Researcher: The binder covers a mostly helical surface of a protein adenylyltransferase from Bacillota, where oily and charged side chains lie side by side.
The target sequence is: MNDKYVYPDSDVLQNKFDVKNQDKLERLERMLTGRRLIELFKDPLEGQFDLNHLQRIHSYIFQDIYEWAGELRTVNITKGNYFALHNVMVPYFEEHVTVPLHEEKFLEGVSGKSDLAQRMAIYFDHVNAAHPFREGNGRAQREFFRTLALRHGFQLDWSKASQEEMIESSKQALAKMDPTGLEEILYRCMYRV
The starting design, a 63-residue minibinder, is: MKKPKTFREVVEYFENLIESFSEELYKNSDELFKKGIKSAEDDDYFTKEQTKRIRKVFGLEED

Here is the predicted structure of the unmutated complex.
């Protein structure tokens, strides 16, 4: 039986345009989500850096293409066994992201680019492990942390890291509990504004 | 680089600009989207119904 998010006997995600070709859907998705990311660049979504905040970001980015934008997944992600099972994902996010980040007052006491990159890498890894959405986790996650960095007077320029670097560093953090690759990427991407 | 002319070129150009988060990005984005949508329409990249839905999302349904 197929995943309820895809068209019958297909791997293509159901979408508001009834596009059933994967290449065409990917290109359309990139354009639609890109427009929303441009809007967020100018006017970031403020929030409490909890799961709801991440959901609002995902909803905003994907609102034009998926009916489920902003909704938590109701299936497990079959590729990669490192992601939280859907029935425990909410408690995982609360325990490893929301509560600790609030206890650190959204990293208010962290000074300097190096220390911020180090602390953010730990949370970045936990958000990735939670993997709350059926798709689009990367873009929502990057915007979530860009918004956090802005509270500290830093912008994140994600173009300073390749997709391959991000994937490999994320695997390193997930598989080996070693976020140093993510820390290096965040440091390189971060600049004071 | 030259400004993109086709839908595929617009998508690629846009991806590069988004990752940089530059002010250039939002100054030109509306015209870039219009160009990309027009190109996709001229090339029949999407069906007529899909194109209509896309135009509606971008506020371009006035024909």
């Amino acid at each position: 039986m197929n995943d309820k998010y895809v068209y019958p006997d297909s791997d293509v995600l159901q979408n508001k345009f009834d596009v059933k070709n994967q290449d065409k859907l990917e290109r359309l998705e990139r354009m639609l989500t890109g427009r929303r990311l441009i809007e967020l660049f100018k006017d970031p979504l403020e929030g409490q850096f909890d799961l709801n905040h991440l959901q609002r970001i995902h909803s905003y980015i994907f609102q034009d293409i998926y009916e489920w934008a902003g909704e938590l997944r109701t299936v497990n992600i079959t590729k990669g066994n490192y992601f939280a099972l859907h029935n425990v994902m909410v408690p995982y996010f609360e325990e490893h992201v929301t509560v600790p980040l609030h206890e650190e007052k959204f990293l208010e006491g962290v000074s300097g680019k190096s220390d911020l990159a180090q602390r953010m890498a730990i949370y970045f890894d936990h958000v990735n492990a939670a993997h709350p959405f059926r798709e689009g986790n990367g873009r929502a996650q990057r915007e979530f942390f860009r918004t956090l960095a802005l509270r500290h007077g830093f912008q994140l320029d994600w173009s300073k890291a390749s997709q391959e670097e991000m994937i490999e560093s994320s695997k390193q953090a997930l598989a080996k509990m070693d976020p140093t690759g993510l820390e290096e990427i965040l440091y390189r991407c971060m600049y004071r504004v | 680089m030259k400004k993109p002319k086709t839908f595929r070129e617009v998508v690629e150009y846009f991806e590069n600009l988004i990752e940089s988060f530059s002010e250039e990005l939002y100054k030109n984005s509306d015209e870039l989207f219009k160009k990309g949508i027009k190109s996709a329409e001229d090339d029949d990249y999407f069906t007529k119904e899909q194109t209509k839905r896309i135009r509606k999302v971008f506020g371009l349904e006035e024909d």
How does it sit?

Modeller: Its three helices and their loops lie along the target's helix from Asp23 to Lys42, reaching Phe17 and Asp64 on one side and Trp158 on the other. Every structure and binding effect here comes from prediction, with nothing measured. Each trial is compared with the parent sequence, the best design up to that point.

Researcher: The first trial gives the binder valine in place of Phe7 and tryptophan in place of Ser29. Phe7 rests on the target's Arg27 and Met31, while Ser29 grazes its Ile38. What happens?

Modeller: Computed binding goes down sharply, and no reliable pose emerges. Valine may be too short to replace the ring, or tryptophan too bulky for its spot.

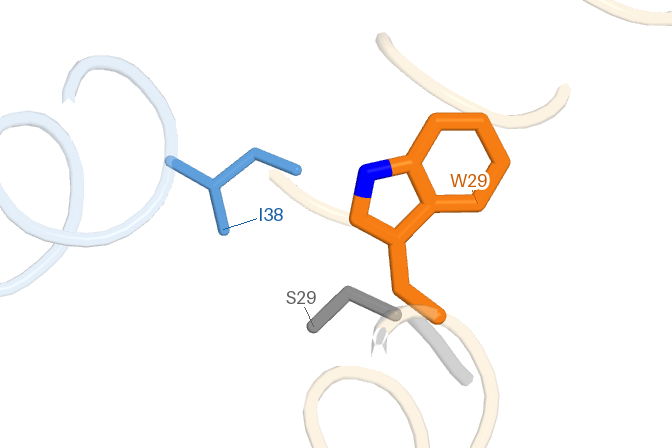
Tryptophan in place of Ser29 near Ile38, with the old side chain gray, the new one orange and target residues blue. Only one of the repeated predictions is pictured each time, with dashes for its possible hydrogen bonds; the text counts only contacts that most of the models share.

Researcher: What about valine in place of Ile18, which touches the target's Gly34 and Leu37, and phenylalanine in place of Tyr26, which lies against its Ile38 and Phe41?

Modeller: The pair is expected to help and enters the parent sequence. Val18 keeps both contacts, and Phe26 adds the target's Lys42, though the binder's Phe33 leaves Ile38. Slightly trimmed side chains may fit this oily patch better, but neither edit can be credited alone.

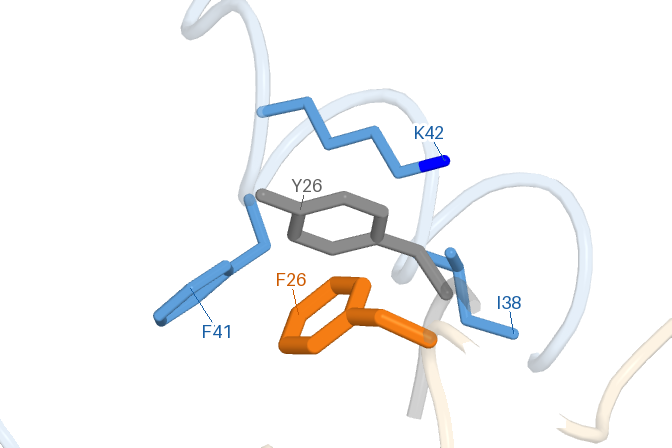
Phenylalanine in place of Tyr26, with the target's Ile38, Phe41 and Lys42.

Researcher: Next is leucine in place of Glu19, which touches the target's Ser159, with glycine in place of Phe21, which leans on its Phe41.

Modeller: This design is predicted to bind more tightly, so both edits carry forward. Leu19 keeps Ser159, packs against the target's Trp158 and makes a backbone hydrogen bond with it. Gly21 only brushes Phe41. Nonpolar packing on the tryptophan plausibly outweighs the lost ring, though glycine could also ease the loop.

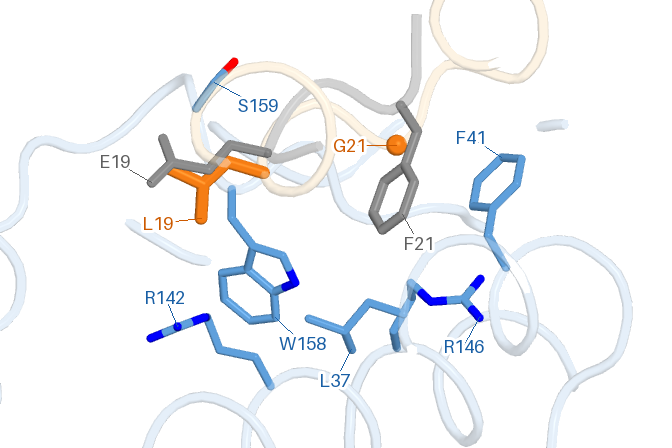
Leucine in place of Glu19 and glycine in place of Phe21, with target residues including Phe41, Trp158 and Ser159.

Researcher: Now take tyrosine in place of Phe7, lysine in place of Glu15 and tryptophan in place of Ser22. Phe7 covers the target's Arg27 and Met31, Glu15 forms a salt bridge with its Arg30, and Ser22 has no stable contact.

Modeller: The predicted effect is strongly negative, with no dependable pose to inspect. Lysine would put a positive charge beside Arg30, a plausible cause, but the other edits may contribute.

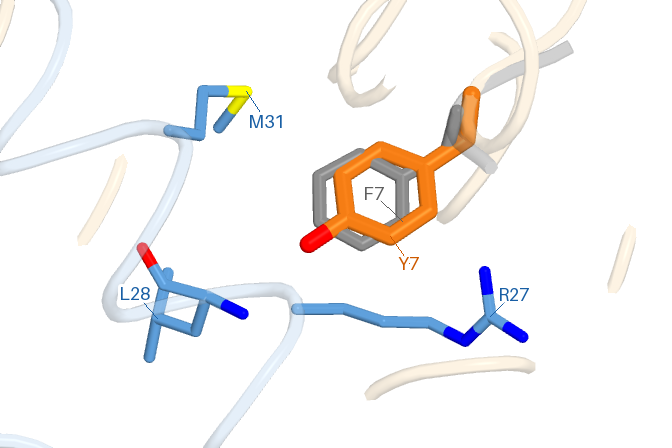
Tyrosine in place of Phe7, with the target's Arg27, Leu28 and Met31.

Researcher: And tryptophan in place of Glu15, the partner of the target's Arg30, with tyrosine in place of the non-contacting Ser22?

Modeller: That underperforms in silico. Trp15 spreads over the target's Arg30, Gly34, Leu37 and Arg139 but cannot form the salt bridge, and Tyr22 finds no lasting partner. Broader packing seems a poor substitute for the charge pair.

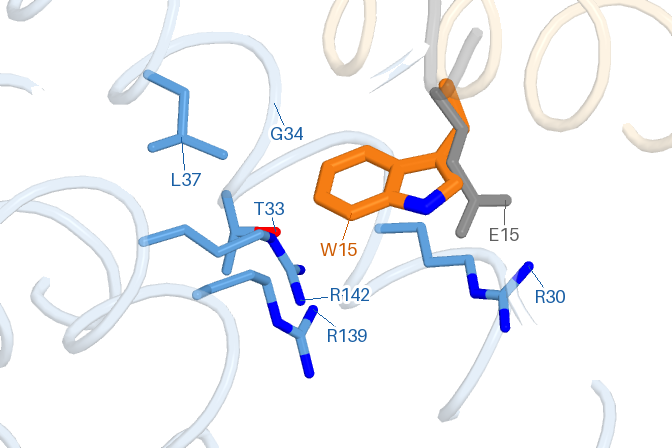
Tryptophan in place of Glu15, with target residues including Arg30, Gly34, Leu37 and Arg139.

Researcher: Consider glutamate in place of Arg8 and threonine in place of Ser20. Arg8 sits against the target's like-charged Arg27, and Ser20 skims its Asp157 and Ser159.

Modeller: Computed binding is about the same, and the parent sequence stays. Glu8 forms a salt bridge with Arg27, while Thr20 makes only glancing contacts. Trading repulsion for attraction may count for little if water screens these charges.

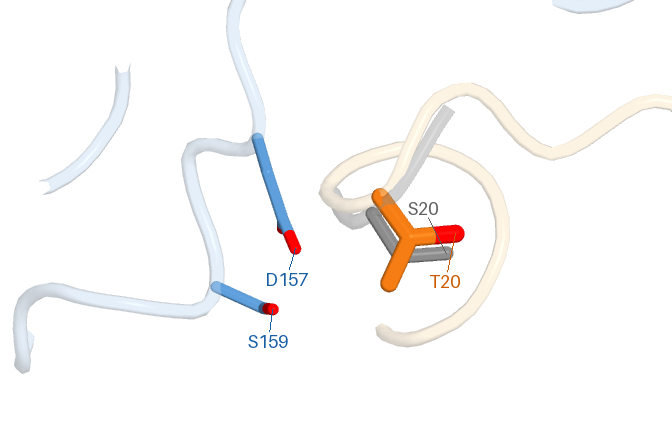
Threonine in place of Ser20, with the target's Asp157 and Ser159.

Researcher: What of lysine in place of Leu19, aspartate in place of Gln50 and tyrosine in place of Val57? On the target, Leu19 holds Trp158 and Ser159. Gln50 touches Val19 and hydrogen-bonds to the backbone of Asp18. Val57 meets Phe17 and Asp64, and its backbone bonds to Arg35.

Modeller: Together they are expected to hurt badly. Lys19 loses Trp158, and Asp50 gives up both contacts, merely grazing the target's Lys24. Tyr57 gains a hydrogen bond to Asp64 but loses the one to Arg35. Several attachments loosen at once, which probably outweighs the gains.

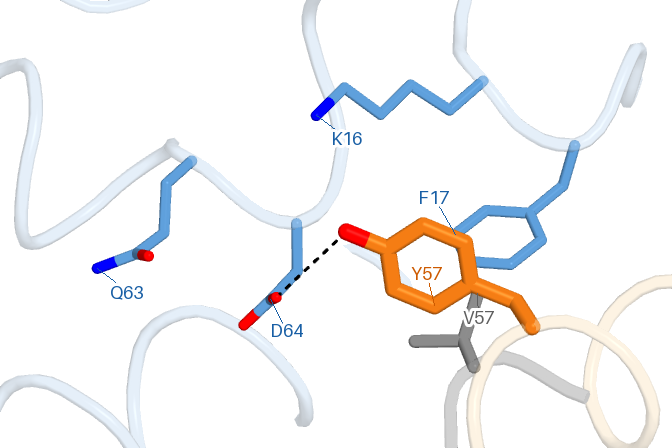
Tyrosine in place of Val57, with the target's Lys16, Phe17, Gln63 and Asp64 and the old binder laid onto the new pose.

Researcher: Suppose we have histidine in place of Phe7, which spans the target's Arg27 and Met31, and arginine in place of Val57, which contacts its Phe17, Arg35 and Asp64.

Modeller: The design is predicted to bind more weakly. His7 keeps Arg27 but loses Met31. Arg57 makes a salt bridge with Asp64, yet leaves Phe17 and Arg35 and approaches the target's positive Lys16 and Arg36. Lost nonpolar packing and nearby like charges may both matter.

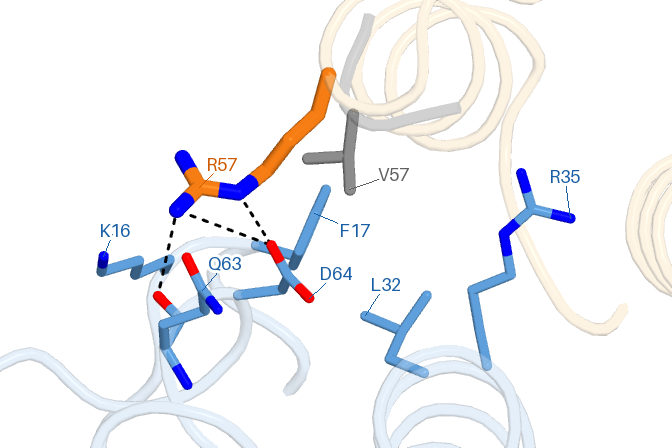
Arginine in place of Val57, with target residues including Lys16, Phe17, Arg35 and Asp64.

Researcher: How about glutamate in place of Phe7 and glutamine in place of Glu15? The old residues supply the packing on the target's Arg27 and Met31 and the salt bridge to its Arg30.

Modeller: Computed binding falls steeply, and the binder has no trustworthy placement. Glutamate is probably a poor neighbour for methionine, and neutral glutamine cannot form a salt bridge. Their shares cannot be separated.

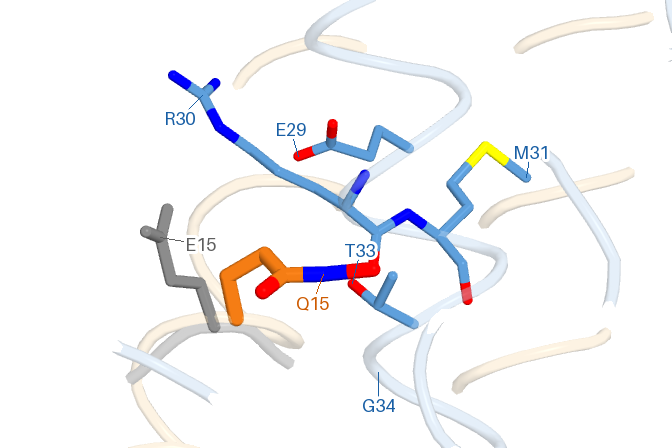
Glutamine in place of Glu15, with target residues including Arg30, Met31 and Gly34.

Researcher: Another trial has glutamate in place of Leu19, methionine in place of Phe33 and leucine in place of Tyr45. On the target, Leu19 touches Trp158 and Ser159, Phe33 touches Met31 and Arg35, and Tyr45 lies on Lys24 and hydrogen-bonds to Arg27.

Modeller: The predicted effect is negative. Glu19 keeps its backbone bond to Trp158 but stops packing on it, Met33 loses Met31, and Leu45 retains only a backbone bond to Lys24. Thinner side-chain packing is the likely reason.

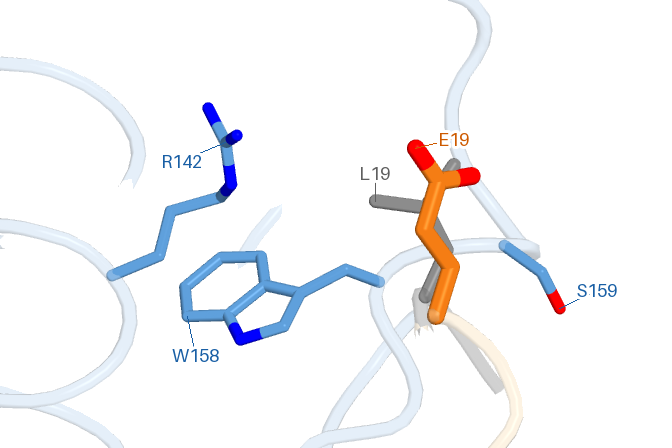
Glutamate in place of Leu19, with the target's Arg142, Trp158 and Ser159.

Researcher: And arginine in place of Phe33, which sits on the target's Met31 and Arg35, with leucine in place of Ile54, which sits on its Phe17 and Leu28?

Modeller: There is no clear predicted change, so neither is kept. Both preserve their contacts, and Leu54 adds the target's Leu32, while some packing slips elsewhere. Arginine's long hydrocarbon stem may stand in for the ring.

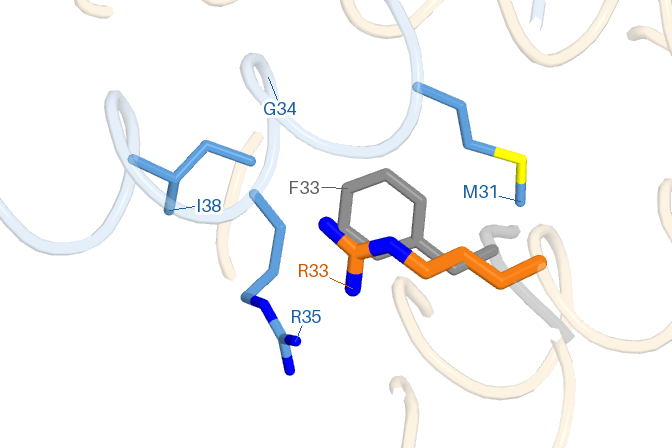
Arginine in place of Phe33, with the target's Met31, Gly34, Arg35 and Ile38.

Researcher: Then comes proline in place of Glu23, tyrosine in place of Phe26 and methionine in place of Arg53. Glu23 has no regular partner, Phe26 touches the target's Ile38 and Phe41, and Arg53 lies on its Phe17 and bonds to the backbone of its Lys16.

Modeller: This outperforms the parent sequence in silico and replaces it. Tyr26, the starting residue again, touches Phe41 and Lys42, and the binder's Leu25 gains Phe41. Met53 keeps Phe17 without the hydrogen bond, and Pro23 makes no steady contact. Proline may stiffen the loop and methionine may suit the aromatic ring, but the contacts do not single out a cause.

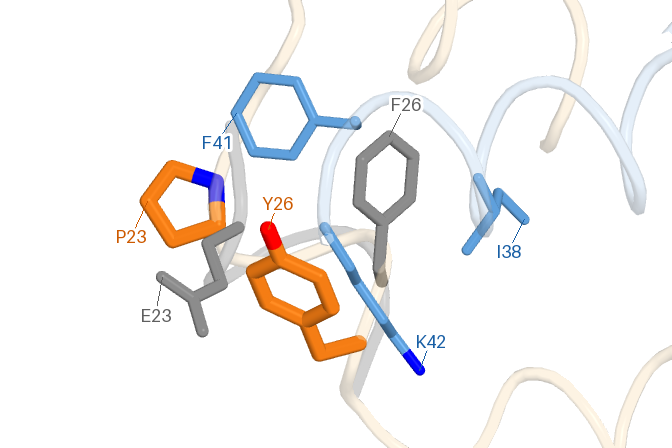
Tyrosine in place of Phe26 and proline in place of Glu23, with the target's Ile38, Phe41 and Lys42.

Researcher: What follows from threonine in place of Ser20, alanine in place of Ser29 and threonine in place of Val57? The serines only brush the target, around Asp157 and Ile38 respectively, while Val57 contacts its Phe17, Arg35 and Asp64.

Modeller: Computed binding goes down. Thr20 and Ala29 remain marginal, and Thr57 keeps Phe17 and Asp64 but loses the backbone bond to Arg35. A hydroxyl may suit this partly oily spot less well than valine's methyl group.

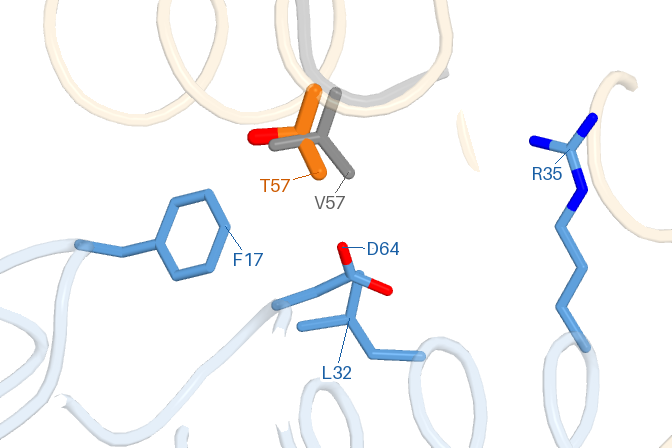
Threonine in place of Val57, with the target's Phe17, Leu32, Arg35 and Asp64.

Researcher: What if threonine in place of Val57, from that same site, accompanies asparagine in place of Phe7, the ring on the target's Arg27 and Met31?

Modeller: That design is predicted to bind far more weakly. Asn7 has no stable contact, and the binder's Arg8 also leaves Arg27. Thr57 keeps the Arg35 bond this time but trades the target's Phe17 for Leu32. The bigger drop points toward losing Phe7, though that edit is not isolated.

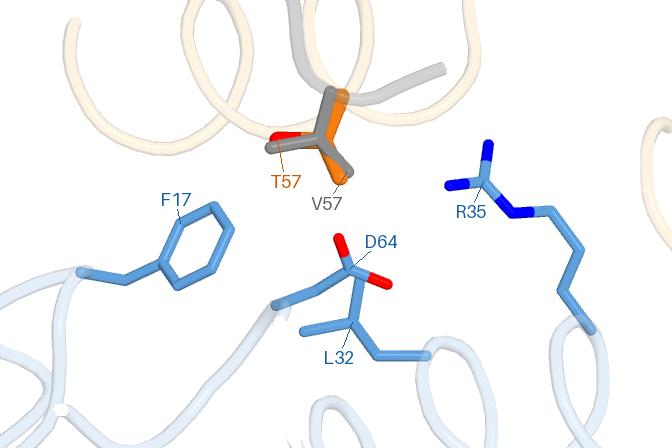
Threonine in place of Val57, beside the target's Phe17, Leu32, Arg35 and Asp64.

Researcher: How does glutamate in place of Arg8, beside the target's Arg27, fare with asparagine in place of Ser22, which skims its Phe41?

Modeller: Predicted binding is essentially unchanged, and the parent sequence stands. Glu8 touches Arg27 without a salt bridge, and Asn22 has no steady partner. The binder's Leu19 loses the target's Trp158 while its Val11 and Phe14 gain Met31, perhaps in compensation.

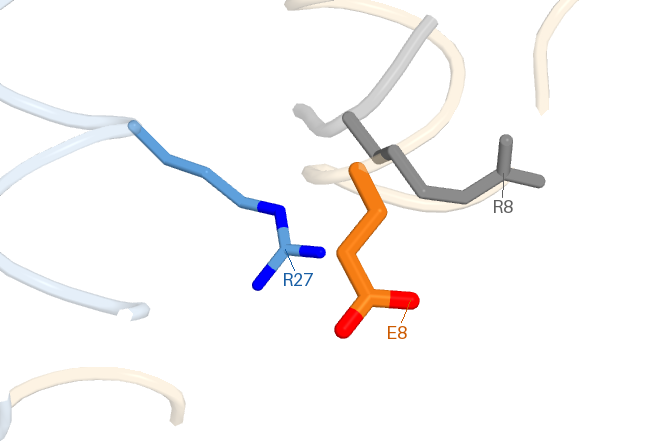
Glutamate in place of Arg8, with the target's Arg27.

Researcher: Take phenylalanine in place of Val11, proline in place of Ser20 and tyrosine in place of Phe58. On the target, Val11 touches Arg27 and Arg30, Ser20 grazes Leu156, Asp157 and Ser159, and Phe58 nestles against Met31, Leu32 and Arg35.

Modeller: These are expected to hurt greatly. Tyr58 keeps its packing and adds a hydrogen bond to the backbone of Met31, but Phe11 swaps Arg30 for Met31 and Pro20 loses touch. The binder's Leu19 also loses its backbone bond to Trp158. Proline may distort the first helix, or the larger Phe11 may displace it.

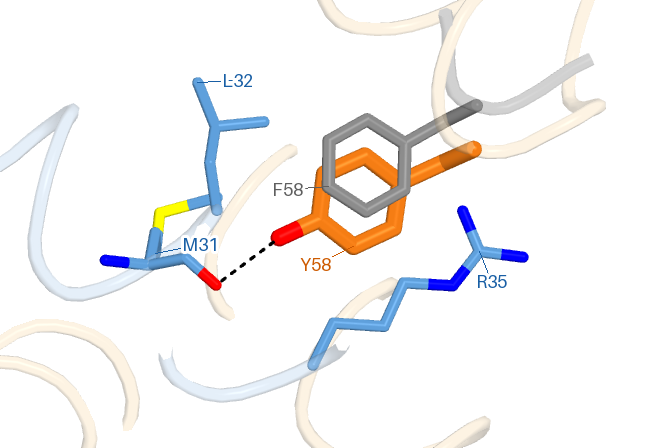
Tyrosine in place of Phe58, with the target's Met31, Leu32 and Arg35.

Researcher: Which design is best overall?

Modeller: The one carrying Val18, Leu19, Gly21, Pro23 and Met53, with Tyr26 restored. It is predicted to bind far more tightly than the start, with a confidently modelled interface.
Its sequence is: MKKPKTFREVVEYFENLVLSGSPELYKNSDELFKKGIKSAEDDDYFTKEQTKMIRKVFGLEED

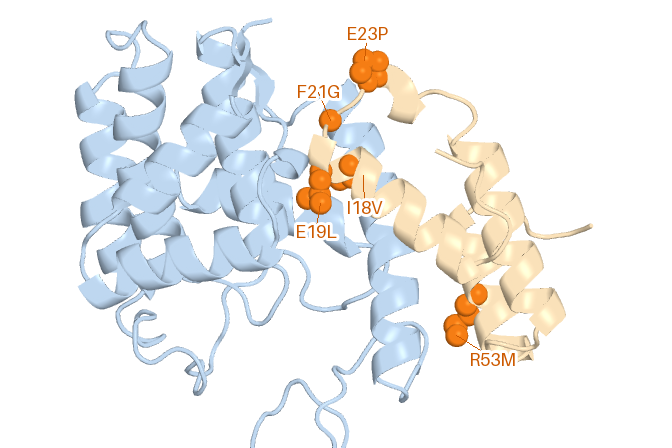
The whole final complex, with the target pale blue, the binder pale orange and side chains that differ from the start as orange spheres.

Researcher: So what does this target want from a binder?

Modeller: The predictions favor nonpolar cover for its main helix, from the binder's Phe7 and Phe58 around Met31, Val18 on Leu37, and Phe14, Leu25 and an aromatic residue at position 26 around Ile38 and Phe41. On the flanks, they favor the binder's Leu19 against Trp158, and its Met53, Val57 and isoleucine or leucine at position 54 against Phe17. The polar anchors to keep are the binder's Glu15, paired with Arg30, and its Gln50, bonded to the target's backbone. Binder position 8 appears to accept either charge, and position 33 tolerates arginine.

They disfavor replacing the binder's Phe7 or Glu15, a charge at position 19, polar or bulky residues at 57, and possibly proline within the first helix. Since edits always come in groups, these preferences are inferences, but a new hydrogen bond or salt bridge repeatedly brings no predicted gain when existing packing is lost alongside it.